The target is a quercetin dioxygenase-like cupin family protein from Amorphus.

Target sequence: MPRPWHLMTATLGAVLLSSASLMAEPGSVVVKKVLETTETASGRPITVPPHPELTVSTYTIPAHESLAMHKHPYARYAYVLEGRITVETLTGERFDYETGDVIVEVIDQWHLGRTGDGPARLLVIDQTPPGASATILKDKSATE

Starting nanobody, numbered sequentially along the chain: EVQLVESGGGLVQAGGSLRLSCVASGILVSDHTLAWYRQPPGNERDWVATIFGEDTYYADSVKGRFTVSRDNAKNTLYLQMNSLEPEDTATYYCWDMDLNIWGQGTLVTVSS

In silico complex, binder last:
Amino acid sequence: MPRPWHLMTATLGAVLLSSASLMAEPGSVVVKKVLETTETASGRPITVPPHPELTVSTYTIPAHESLAMHKHPYARYAYVLEGRITVETLTGERFDYETGDVIVEVIDQWHLGRTGDGPARLLVIDQTPPGASATILKDKSATE
Amino acid sequence: EVQLVESGGGLVQAGGSLRLSCVASGILVSDHTLAWYRQPPGNERDWVATIFGEDTYYADSVKGRFTVSRDNAKNTLYLQMNSLEPEDTATYYCWDMDLNIWGQGTLVTVSS
């Protein structure tokens, strides 16, 4: 059990205190693993095309927004820079994300993204075959 | 204003059938992703079925017993429920996934 950090007499520590507050503490590189997985959010394997084209985008999504139903045939990752977003699939799966979360998007499954009372900002990373589209919309494919 | 209004709920004996309706206004049911959810008493809302274009999707617990469909002329979504079991007792909701709009629900009670 760690000892209580507050020595009661911290006021003295002041002491050093004045000095301490003026000096930067020595630090070390800190590495925190946020995510380690071989699977997408739905539990399917992550796949990446050979020699992919990398595209990095930012998405700013207003509050109370539903993005169109779509799918990604290739790997897409997102990091929630700010806010919250929910991903919903056609088969009732729901994934909730907030600031600091990494999204390993479902591959080749129809889904949409949705914000609630606040906006969301995402950093989106796609790895596609060169020249390929990262996103397919259902409405266009249903015209047949 | 977009509205979804469910109807057709009621009391039915186990083994019976019921058809629920969800009449839409402000949208065309043919153009939207629509779903049925249910909330059993004292429990969370559970997914039942989704219709997206000509494709339909069902929860494992209802496959083979329930059918979701549309009637575009009446702008209505249906849920045909056959071989009802007491575990199907719930308030059933229609949901427009694209707009995130819910109906008020219709109560189905299945007695043994």

All structures and binding effects here are predictions from computer-built interfaces, not measurements.

## F52Y and E54M

What happens when the binder's CDR2 takes both F52Y and E54M?

Result: Predicted binding is reduced, so the starting design remains the parent sequence. Y52 keeps the phenylalanine's packing against target M69, L90 and K138 but loses W110, and binder T33 leaves target M69. M54 only grazes target A142, while E54 has no lasting contact. Neither substitution can be blamed alone.

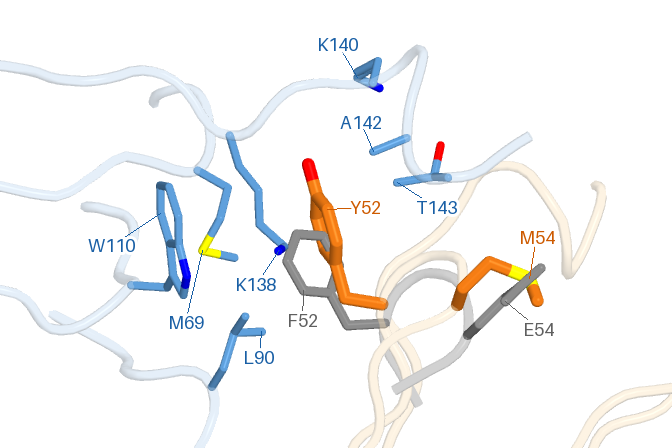
F52Y and E54M near target M69, L90, W110, K138 and A142, with old side chains gray, new ones orange and target residues blue. The close-ups each come from a single predicted structure, whose polar contacts are dashed; the text goes by what most predictions agree on, which may be fewer bonds.

## Y57I and N100D

How does the binder fare with Y57I in CDR2 and N100D in CDR3?

Result: Predicted binding is essentially unchanged, and the parent sequence stays. D100 adds a salt bridge to target R114, while the smaller I57 holds target L90 but loses T91. The binder shifts, and its D55 loses a salt bridge to target K138. Gains and losses may cancel.

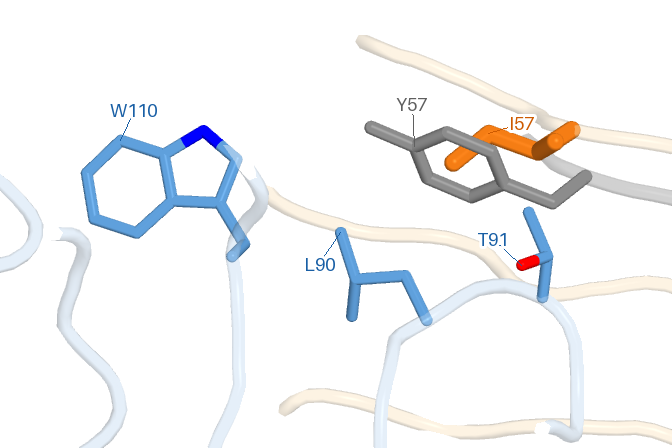
Y57I beside target L90, T91 and W110.

## F52D and M97A

What if F52D is paired with M97A in CDR3?

Result: Predicted affinity is far lower, and the mutant is dropped. It cannot be placed reliably on the target. In the parent sequence, F52 lies against target M69, L90, W110 and K138, and binder M97 against target M69, E88 and L112, so lost hydrophobic packing is a plausible cause.

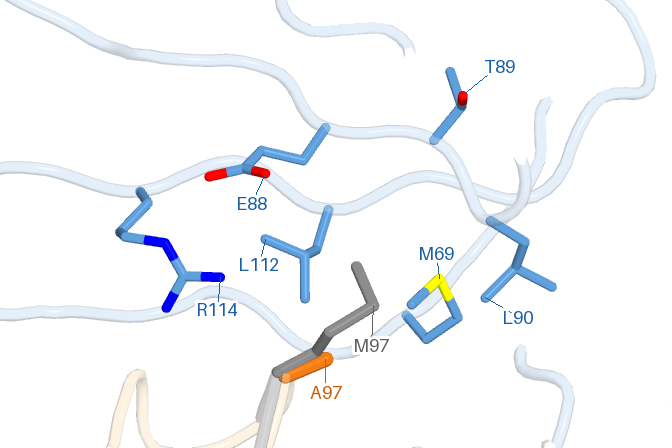
M97A laid onto the parent sequence's pose, near target M69, E88, L112 and R114.

## N100H

What does N100H do on its own?

Result: It is predicted to diminish binding sharply and is not kept. Binder N100 rests against target R114. A bulkier imidazole may fit poorly there, but the mutant has no dependable docked structure to confirm this.

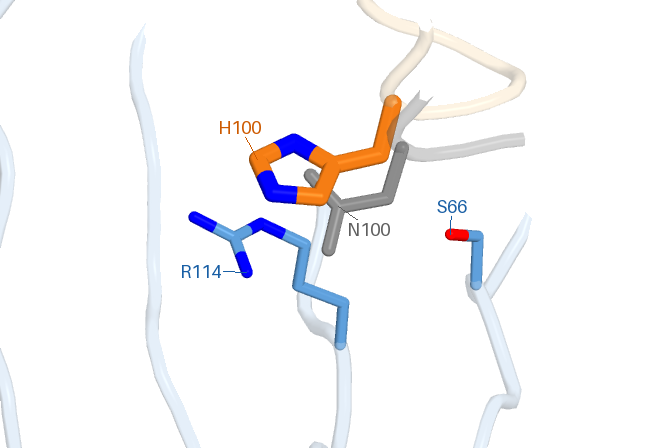
N100H with target S66 and R114.

## F52Y and N100D

What comes of combining F52Y with N100D?

Result: Predicted binding is greatly improved, and this mutant becomes the parent sequence. Y52 trades packing on target W110 for K140 and hydrogen-bonds to the target's K138 backbone. Where N100 simply leans on target R114, D100 forms salt bridges with R114 and R94, which probably outweigh repulsion from target E88 nearby. Neither substitution is tested alone, so the credit belongs to the pair.

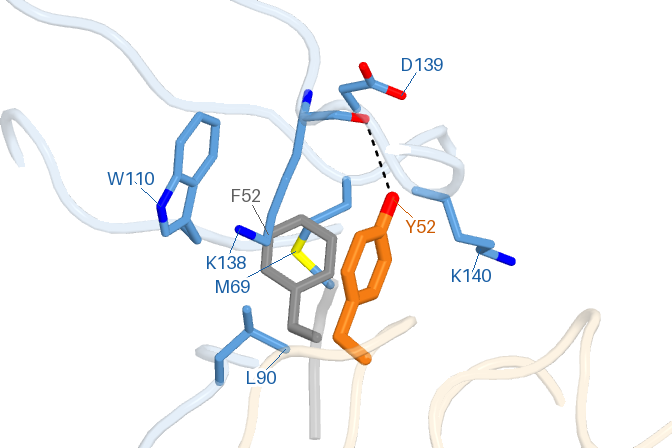
F52Y among target M69, L90, W110, K138 and K140.

## Y52D and L99Y

How does this parent sequence respond to Y52D plus L99Y in CDR3?

Result: Predicted affinity is much lower, and both substitutions are discarded. No trustworthy pose emerges. Binder L99 only brushes target R114, so removing the well-packed Y52 ring is a likely contributor, though added bulk at 99 may also matter.

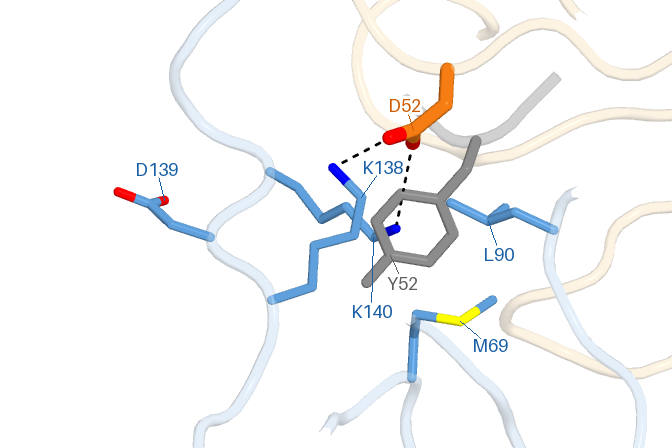
Y52D with target M69, L90, K138 and K140.

## D31S and Y57N

What follows from D31S in CDR1 together with Y57N?

Result: Predicted binding is strongly reduced, so the parent sequence stands. S31 lacks D31's backbone hydrogen bond to target K140. N57 still contacts target L90 and T91, but hydrogen bonds from binder T50 to target L90 and binder D98 to target S66 disappear. The damage seems to spread beyond the substituted sites.

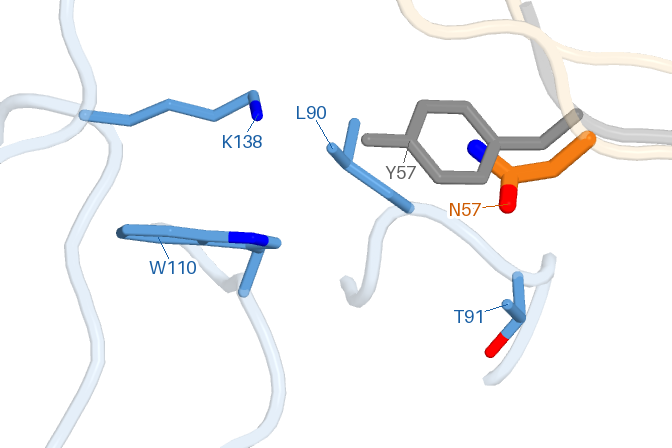
Y57N near target L90, T91, W110 and K138.

## D31G and Y52L

And if the substitutions are D31G and Y52L?

Result: The pair is predicted to diminish binding greatly and is set aside. G31 loses hold of target K140. Leucine packs against target L90, W110 and K138, but gives up the tyrosine's contacts with M69 and K140 and its hydrogen bond to K138. Binder D100 also loses its salt bridge to target R94.

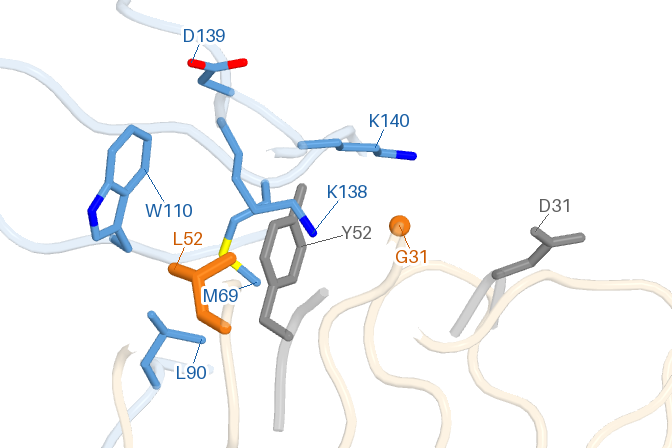
Y52L and D31G with target M69, L90, W110, K138 and K140.

## Y57T

What is the effect of Y57T alone?

Result: Predicted affinity is lower, so Y57 stays. Threonine replaces the ring's packing against target L90 and T91 with a hydrogen bond to the L90 backbone, while binder T50 loses its own bond to that backbone. Merely relocating a hydrogen bond apparently cannot repay the lost packing.

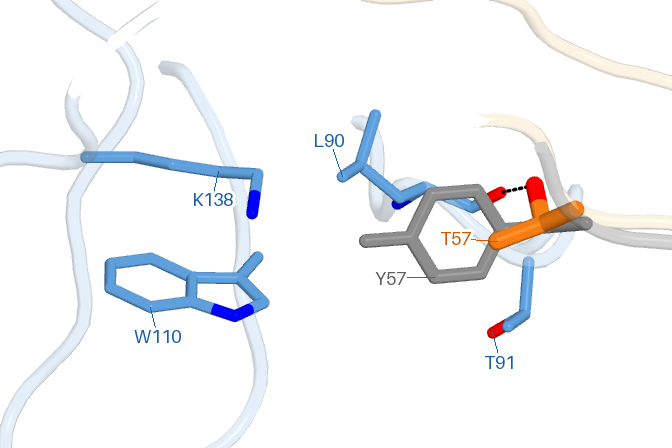
Y57T beside target L90 and T91.

## E54M and L99K

Where do E54M and L99K together take the binder?

Result: Predicted binding is improved, and both enter the parent sequence. Like the glutamate, M54 skims target T143, and it now also brushes S141. K99, like the leucine, hardly reaches target R114. These faint contacts do not explain the gain.

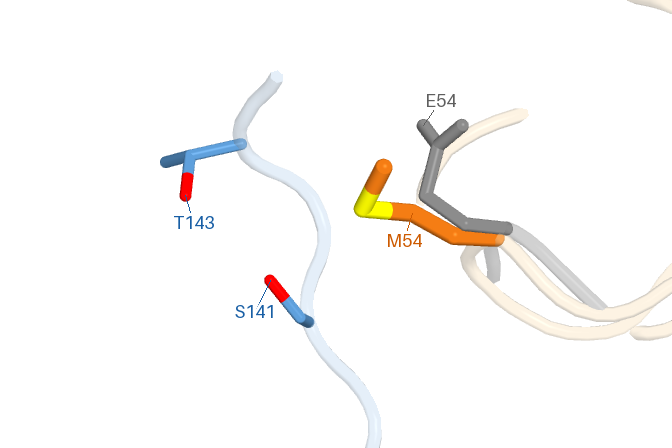
E54M near target S141 and T143.

## Y57R and D100Q

What about Y57R with D100Q?

Result: Predicted affinity is far lower, and neither is carried forward. The mutant's placement is uncertain. Neutral glutamine cannot keep D100's salt bridges to target R94 and R114, and arginine may be a poor replacement for a ring lying against target L90 and T91.

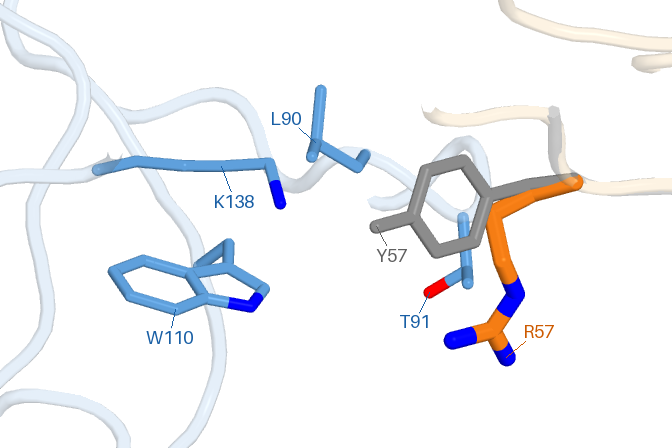
Y57R laid onto the parent sequence's pose, near target L90, T91, W110 and K138.

## Y52D

How does Y52D behave as a single substitution?

Result: Predicted binding is reduced, and Y52 is retained. Aspartate gains a salt bridge to target K138 but loses the hydrogen bond to its backbone and the packing against M69 and K140. Binder D31 also loses its bond to target K140. The charge pair appears to be worth less than the tyrosine's fit.

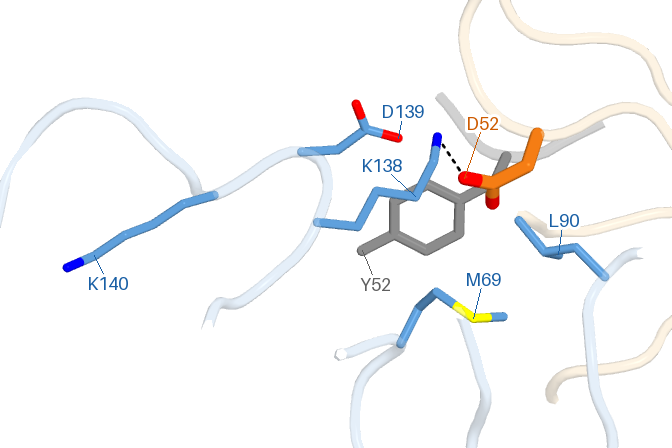
Y52D among target M69, L90, K138 and K140.

## D98N

What happens when D98N removes a charge from CDR3?

Result: It is predicted to boost binding and joins the parent sequence. Aspartate and asparagine both touch and hydrogen-bond to target S66, so the contacts offer no explanation. A neutral amide may simply cost less to withdraw from water.

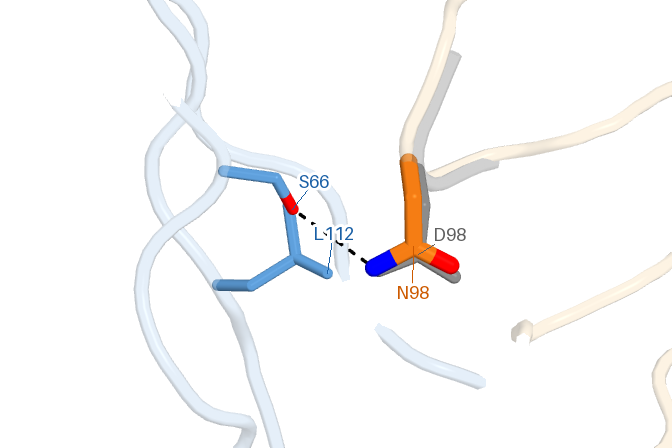
D98N with target S66 and L112.

## Y52E

How does Y52E, with a longer acid than aspartate, fare?

Result: Predicted affinity is lower, leaving the parent sequence as it is. E52 forms a salt bridge with target K138 but lacks the tyrosine's hydrogen bond to that backbone and its packing on target M69 and K140. The binder shifts, and its D31 loses the bond to target K140. Extra reach does not seem to replace the ring.

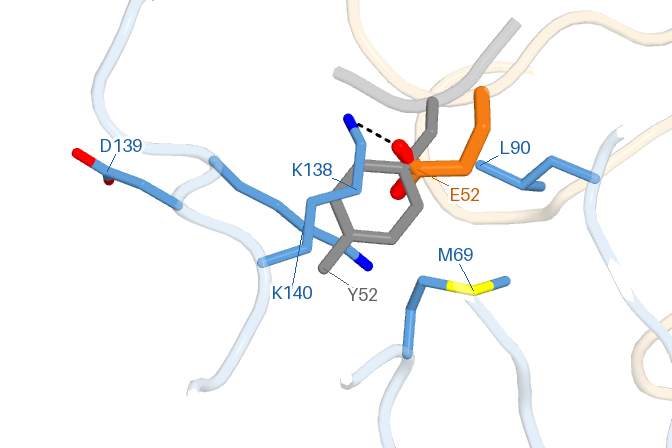
Y52E near target M69, L90, K138 and K140.

## Y52W and Y57W

What if Y52W and Y57W enlarge these CDR2 rings?

Result: Predicted binding is severely reduced, and the mutant is rejected. Both tyrosines lie against target L90, so two indoles may crowd each other there. Without a reliable pose, that remains a guess.

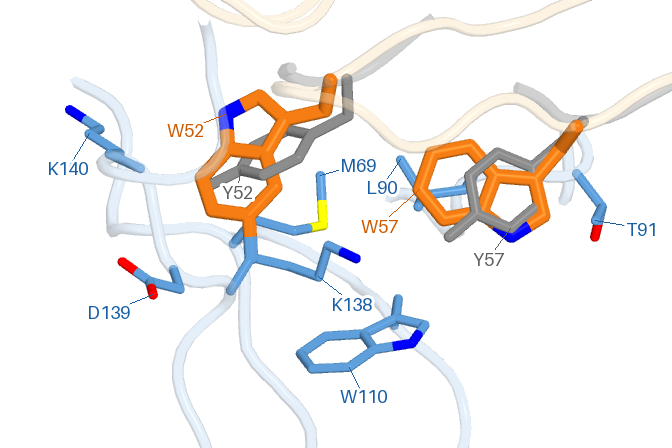
Y52W and Y57W around target M69, L90, T91, W110 and K138.

## S30D and Y52D

What does S30D in CDR1 do alongside Y52D?

Result: The pair is predicted to diminish binding and is not adopted. D30 loses the serine's glancing contact with target K140. D52 forms salt bridges to target K138 and K140, yet packing against M69 and K140 goes, as does binder D31's hydrogen bond. Again, charge seems not to compensate for the ring.

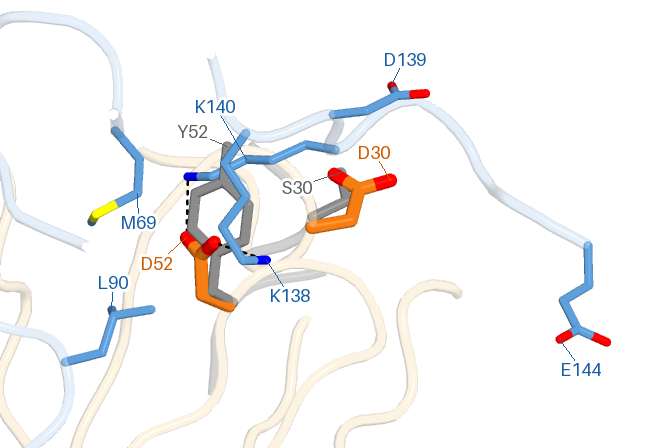
Y52D and S30D with target M69, L90, K138, K140 and E144.

## What this target wants

The best design carries F52Y, E54M, D98N, L99K and N100D. Its predicted affinity is far higher than the starting design's, and its interface is modelled with confidence.

Final sequence: EVQLVESGGGLVQAGGSLRLSCVASGILVSDHTLAWYRQPPGNERDWVATIYGMDTYYADSVKGRFTVSRDNAKNTLYLQMNSLEPEDTATYYCWDMNKDIWGQGTLVTVSS

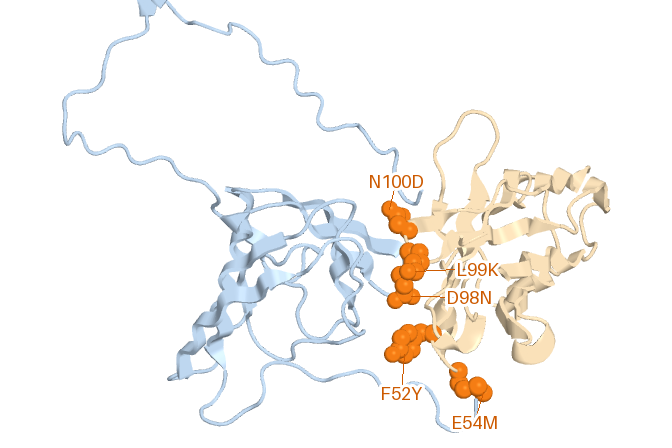
The final complex, with the target pale blue, the binder pale orange and side chains that differ from the start as orange spheres.

In CDR2, the predictions favor tyrosines at 52 and 57, both packed against target L90, with Y52 also bonding to the target's K138 backbone. In CDR3, they favor neutral asparagine at 98 beside target S66 and, in combination with Y52, aspartate at 100 facing target R94 and R114. Binder M54 and K99 are favored as a pair at the rim, for unclear reasons.

The modelled interface also rests on binder D31's backbone bond to target K140 and on hydrophobic M97 against target E88 and L112. Binder W47, T50, D55 and W95 make contacts too, but are never varied.

The predictions disfavor acids at 52 even when they form salt bridges, threonine at 57 and histidine at 100. Tryptophans at both 52 and 57 also fare poorly, as do paired substitutions that shrink D31 or M97.